# Fitting a minibinder to a bacterial pleckstrin homology domain

A tryptophan, bearing the largest side chain a protein can offer, sits on a strand of our target, a bacterial pleckstrin homology domain-containing protein from Bacillaceae. The surrounding sheet mixes aromatic, aliphatic and charged groups, and a 92-residue minibinder meets it with strands and loops.

Target sequence: MRFIAQHPYIKVSRQIKWTEQKIIEEELSLILYEDRIETQFHVHYIRDVWDVSYKSTSAGTGLLYLHTRSGVNAFYVKQNPSQFIDHFIKIKASL

Starting binder: DDPLSILETFRLDIRGFIVSVVIFRDGDNLNVHLFIRRRSSKRRGPRRIVTIAPFPFPPYDEGEYERAIRRVRREVRKIARRIVRELLEEER

Computed backbone of the complex, before any changes:
């Protein structure tokens, strides 16, 4: 079974210790299938995802949002996810 | 440059609207995005999208961080209530 689309996102972990912070970046993928979007630890079935949207924040980067029945999930992205979103819209329209 | 990081997400239920809130750090500021929709809406997208003016992000110690986030949550709730009131008046 092949996925329909994927888009990289960055998981940033920060630790504040005394007056220093340690920054760890991990590149992960959002993966779109016909019935679901998979993230590192979660599966979001498309019937429960109302919308996928993007807002740019800094030059070339921004936030991808999954708007779900249980709330919003945000993902830091370094590339514009327009193709991922277009695929989602087509799947959502066909349901 | 510091990478963007998502600090907190939460949901408010106000007078028939769902307000989804994302607080994130971008550089030296806390930024907030709001997504507002009717709970009963079948539309794909939100009724209203809001970007709140940034709050300074000064502290490195845990106490100041928690106080800053608490202040942001309080201000966000006030703004969300105001916007929901405006949306309800538009429906009249």
């Amino acid at each position: 079974m092949r996925f329909i689309a994927q888009h990289p996102y960055i998981k940033v972990s920060r630790q504040i210790k005394w007056t220093e912070q340690k920054i760890i970046e991990e590149e992960l993928s959002l993966i779109l299938y016909e019935d679901r979007i998979e993230t590192q630890f979660h599966v979001h079935y498309i019937r429960d995802v109302w919308d996928v949207s993007y807002k740019s924040t800094s030059a070339g980067t921004g936030l991808l949002y999954l708007h779900t029945r249980s709330g919003v999930n945000a993902f830091y992205v370094k590339q514009n996810p327009s193709q991922f979103i277009d695929h989602f819209i087509k799947i959502k329209a066909s349901l | 440059d510091d990478p963007l990081s998502i600090l907190e997400t939460f949901r408010l239920d106000i007078r028939g609207f769902i307000v989804s809130v994302v607080i994130f750090r971008d550089g030296d500021n806390l930024n907030v995005h709001l997504f507002i929709r009717r709970r009963s809406s079948k539309r794909r997208g939100p009724r209203r999208i809001v970007t709140i003016a940034p709050f300074p992000f000064p502290p490195y110690d845990e106490g100041e961080y928690e106080r800053a986030i608490r202040r942001v949550r309080r201000e966000v709730r006030k703004i969300a209530r105001r916007i929901v009131r405006e949306l309800l008046e538009e429906e009249r």

Every structure and change in binding described here is computed by a model rather than measured. Each round makes replacements in the baseline, the best design so far.

## The rim and the binder's N-terminal segment

Round 1. What happens with R25E, on the binder's second strand, together with D61E in a loop?

Prediction: The pair is deleterious, and the baseline stands. Binder Arg25 lies against the like-charged target Arg14, and Glu25 turns that into a salt bridge. However, Arg14 loses its salt bridge to binder Asp2 and its hydrogen bond to Ser5, so the new pairing may merely displace others. Position 61 has no steady contact either way, but its share cannot be separated.

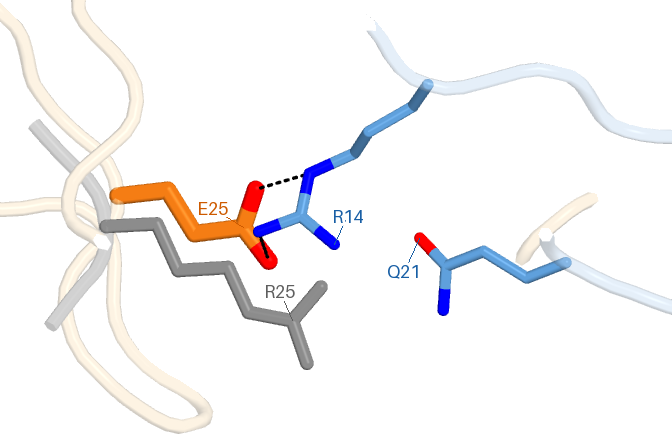
R25E beside target Arg14 and Gln21, with the old side chain gray, the new one orange and target residues blue. Only one of the repeated predictions is pictured each time, with dashes for its possible hydrogen bonds; some don't hold up in repeat predictions, and the text doesn't count them.

Round 2. Does L4I, in the binder's opening loop, make a difference?

Prediction: It is neutral and is not kept. Leu4 rests on target Thr57, Leu63 and Tyr76. Isoleucine, which branches nearer the backbone, misses Leu63, while binder Pro3 gains a possibly compensating contact with Tyr76.

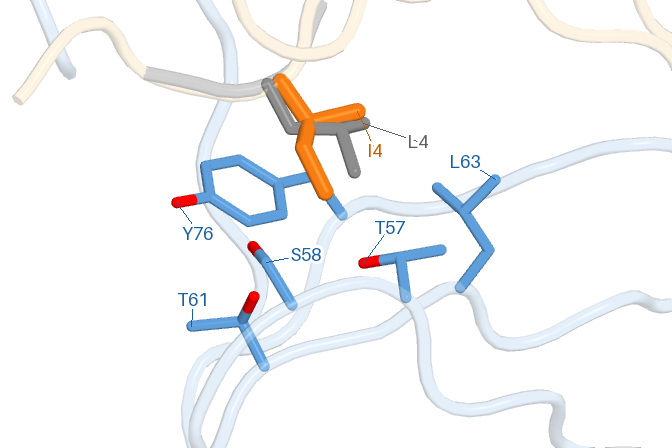
L4I with target Thr57, Leu63 and Tyr76.

Round 3. How does R11F fare on the first strand?

Prediction: The calculation disfavors it, so Arg11 stays. The arginine hydrogen-bonds to the backbone of target Arg69. A phenyl ring cannot do that, and it only grazes target Ser70.

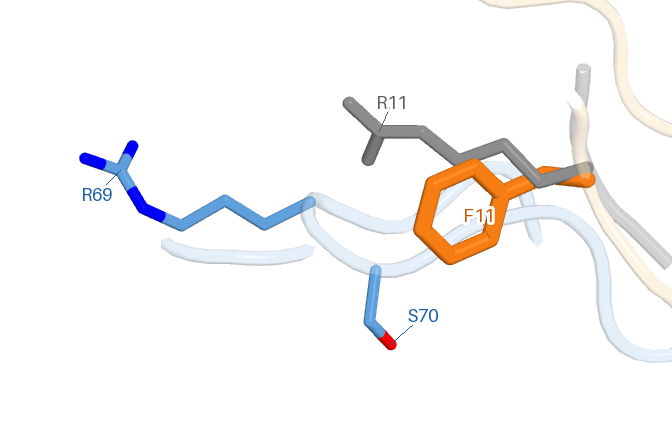
R11F near target Arg69 and Ser70.

## The central sheet and its flanking loops

Round 4. What follows from R44V, in the loop after the third strand?

Prediction: This replacement is deleterious and is dropped. Arg44 forms a salt bridge with target Asp51 and leans on Ile89. The short, uncharged valine meets target His67 instead, apparently a poor exchange.

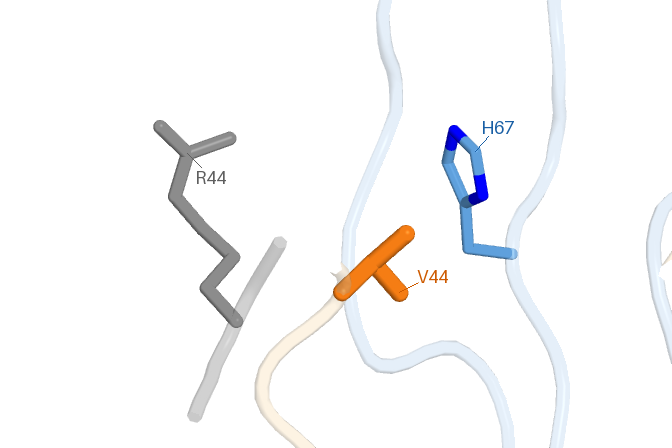
R44V near target His67, with the old binder laid onto the new pose.

Round 5. And F35G, on the third strand itself?

Prediction: It is strongly disfavored, and Phe35 remains. The ring nestles against target Lys55, Tyr65 and His67. Glycine removes that surface and tends to loosen strands, and either effect could matter. The model cannot place this variant reliably, so its contacts are unknown.

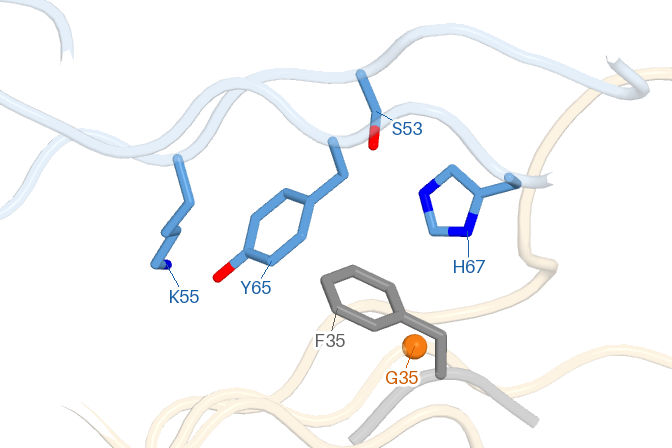
F35G with target Lys55, Tyr65 and His67.

Round 6. What about D1N at the binder's tip, combined with T9I on the first strand?

Prediction: The pair is beneficial and enters the baseline. Neither residue at position 1 holds a steady contact. Thr9 sits against target Val72, whereas Ile9 only brushes Val72 and Ala74. Binder Val22 loses its contacts with both, and Arg11 loses its bond to target Arg69. Isoleucine generally suits strands and nonpolar neighbors, but the contacts do not explain the gain, and neither replacement can take sole credit.

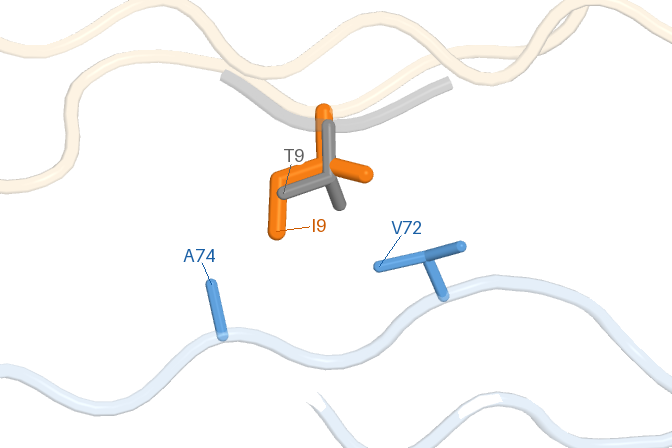
T9I beside target Val72 and Ala74.

Round 7. Does the loop replacement R44K change anything?

Prediction: The effect is neutral, so arginine stays. In this baseline Arg44 only skims target Trp50 and Asp51. Lysine makes no lasting contact, but it preserves the charge and may have little to lose.

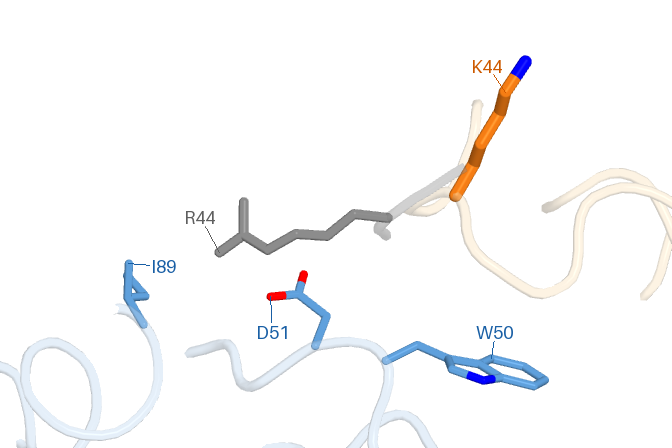
R44K with target Trp50, Asp51 and Ile89.

## The opening loop and the first two strands

Round 8. What does D2S do in the opening loop?

Prediction: The calculation is indifferent, and Asp2 is retained. The aspartate now makes only glancing contact with target Arg14 and Ile23, which may be why a serine without a steady partner does about as well.

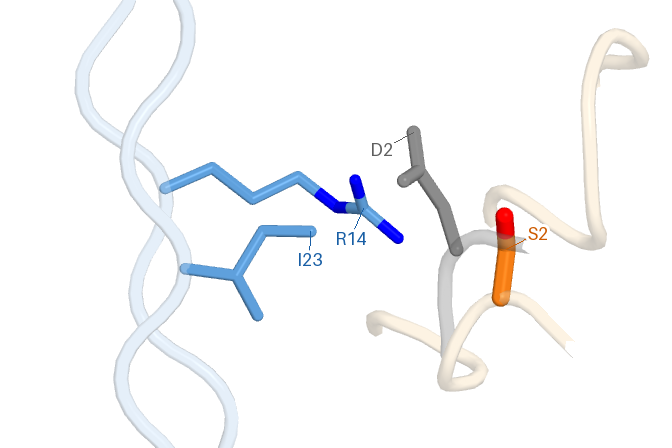
D2S near target Arg14 and Ile23.

Round 9. How does L4V in that loop combine with V22I on the second strand?

Prediction: Together they are neutral, and neither is kept. Val4 gives up target Thr57 and Leu63 but stays against Tyr76, adding a backbone hydrogen bond to it. The larger Ile22 keeps target Tyr65 and also reaches Val72 and Ala74. Losses and gains may cancel.

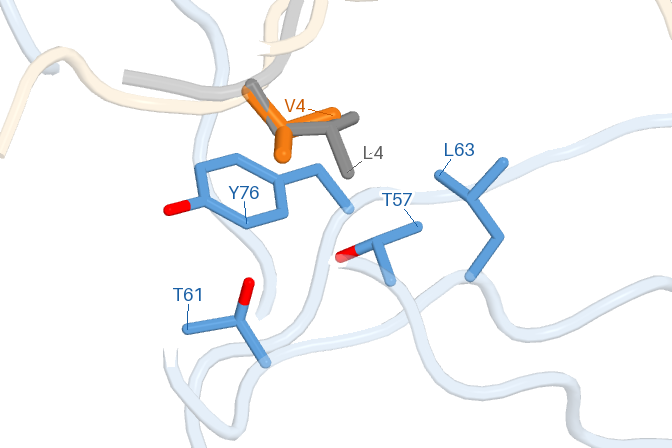
L4V with target Thr57, Leu63 and Tyr76.

Round 10. What comes of D26T on the second strand?

Prediction: It is neutral, leaving the baseline unchanged. Asp26 hydrogen-bonds to target Ser58, while threonine finds no stable contact, suggesting that this bond contributes little.

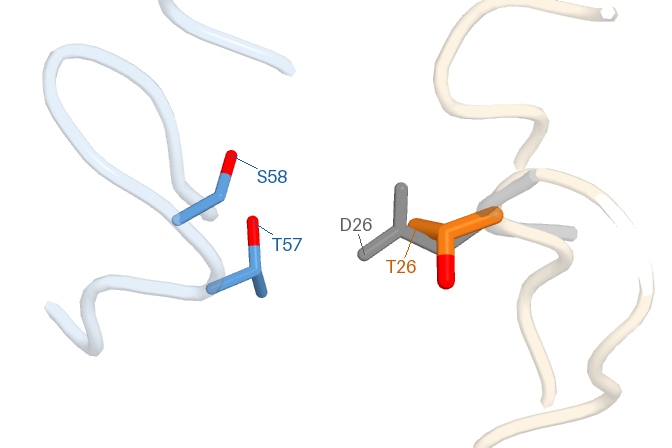
D26T beside target Thr57 and Ser58.

Round 11. How does the first strand respond to I6F?

Prediction: The replacement is neither favored nor disfavored, and Ile6 stays. Isoleucine fits against target Leu63, Ala74 and Phe75. The bulkier phenylalanine has no steady partner, and the binder shifts. Its Leu7 now reaches Phe75, and its Arg11 and Ser20 bond to the backbone of target Val72, perhaps offsetting the packing lost at binder positions 3, 4 and 6.

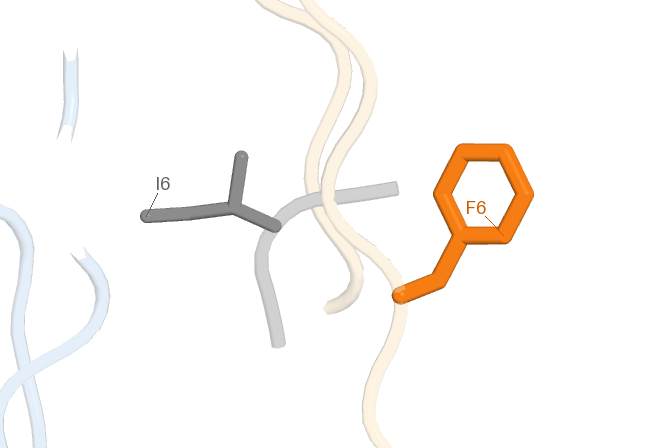
I6F, with the old binder laid onto the new pose and no target residue close enough to draw.

## The third and fourth strands

Round 12. What is the effect of T51E on the fourth strand?

Prediction: It is favored by the calculation and joins the baseline. Thr51 hydrogen-bonds to target Lys55, and glutamate makes a salt bridge there, a plausible source of the gain. Other contacts rearrange too: binder Lys42 meets target Trp50, and binder Ser20 bonds to the backbone of target Val72, while binder Asp26 releases target Ser58.

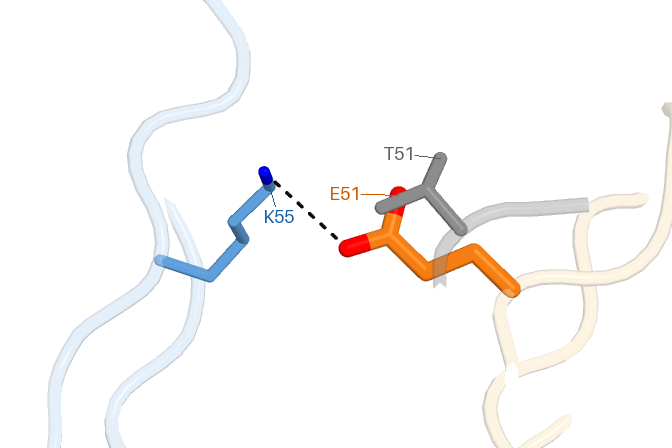
T51E beside target Lys55.

Round 13. Does L34I matter on the third strand?

Prediction: It is beneficial and is carried forward. Neither side chain steadily touches the target, so the contacts offer no explanation. Isoleucine's preference for strands might help support the neighboring Phe35.

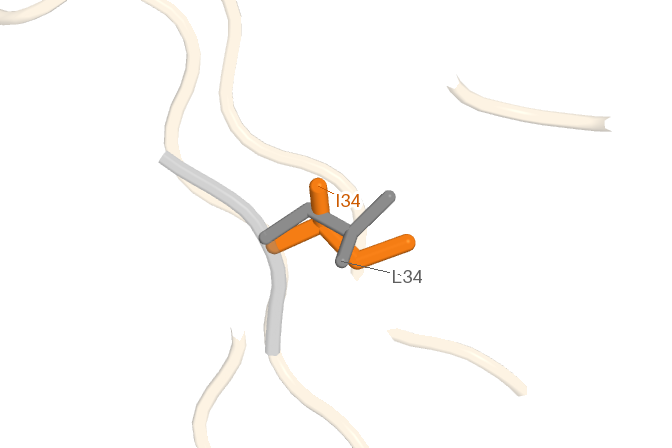
L34I, with no target residue close enough to draw.

## The edges of the interface

Round 14. What happens when S5E, on the first strand, accompanies P59D in a loop?

Prediction: The combination is deleterious and is discarded. Ser5 lies against target Val12, whereas Glu5 forms a salt bridge with target Arg14. Meanwhile binder Ile9, Ser20 and Lys42 lose contacts with target Asn73, Val72 and Trp50, respectively, although binder His33 and Glu51 gain packing. Position 59 has no steady target contact, but removing its proline could alter the loop, so the cause stays open.

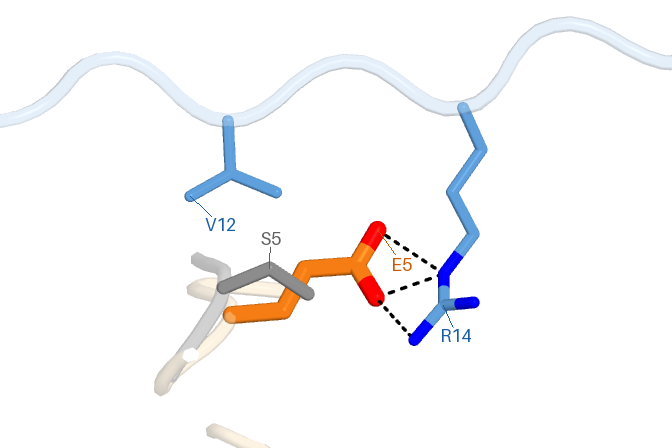
S5E with target Val12 and Arg14.

Round 15. How about R43N, in the loop after the third strand?

Prediction: The calculation disfavors it, and Arg43 remains. The arginine only brushes target Trp50, and asparagine holds no contact. Its neighbors lose more: binder Lys42 leaves Trp50, and Arg44 no longer rests against target Asp51. A rearranged loop may thus cost more than is gained by moving Lys42 away from the like-charged target Arg69.

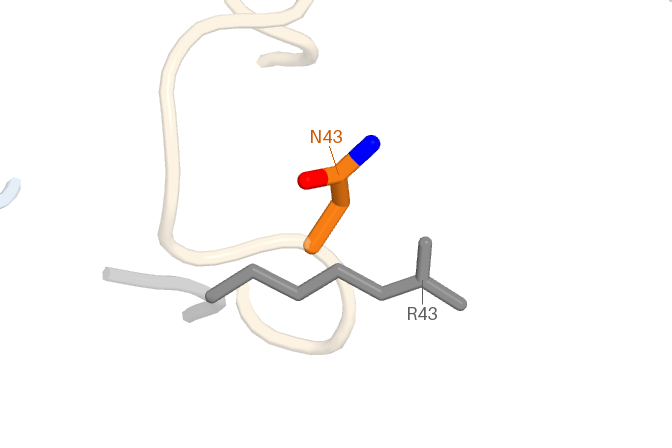
R43N, with the old binder laid onto the new pose and no target residue close enough to draw.

Round 16. What does L4I do in the opening loop of the present baseline?

Prediction: Here it is deleterious, so Leu4 stays. As in round 2, isoleucine keeps target Thr57 and Tyr76 but loses Leu63. This time no new contact appears elsewhere, which may explain why a once neutral replacement now carries a cost.

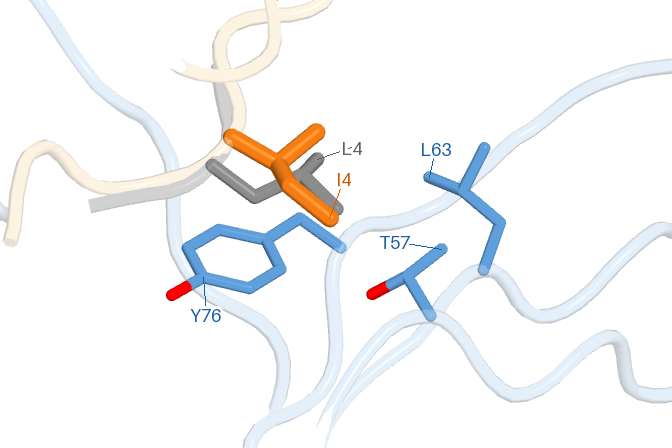
L4I with target Thr57, Leu63 and Tyr76.

## The whole interface

The best design carries D1N, T9I, L34I and T51E. The calculation favors it by a large margin over the start, and its interface is predicted with confidence.

Final binder: NDPLSILEIFRLDIRGFIVSVVIFRDGDNLNVHIFIRRRSSKRRGPRRIVEIAPFPFPPYDEGEYERAIRRVRREVRKIARRIVRELLEEER

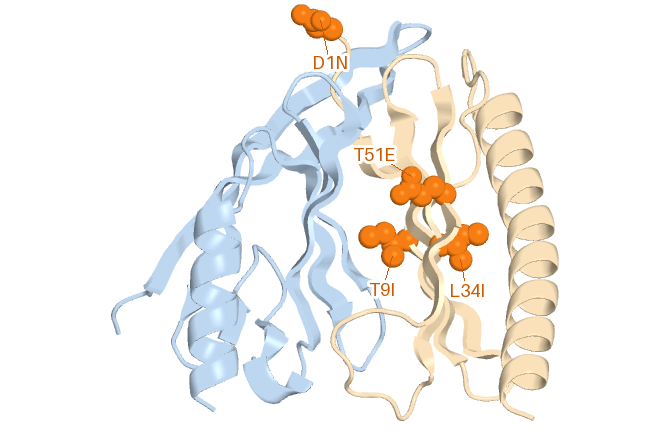
The final complex, with the target pale blue, the binder pale orange and side chains that differ from the start as orange spheres.

What, then, does this target want? The predictions favor a nonpolar center, with an aromatic ring at binder position 35 against target Tyr65 and His67, and a leucine at position 4 that reaches target Leu63. Around it they favor complementary charges: glutamate at binder position 51 for target Lys55, and a long, positive side chain at 44 near target Asp51. Binder Arg11, which bonds to the target's backbone, and Arg43 are each preferred to the alternative tried. Isoleucine is favored at binder position 34, and at 9 in company with Asn1, while positions 2, 6 and 26 tolerate the replacements tested.

The predictions argue most strongly against stripping away binder Phe35, and also against nonpolar replacements for Arg11 or Arg44. Both designs that add a glutamate bridging to target Arg14 are disfavored as well, though each carries a second replacement. A new salt bridge is best judged together with the contacts that disappear as it forms.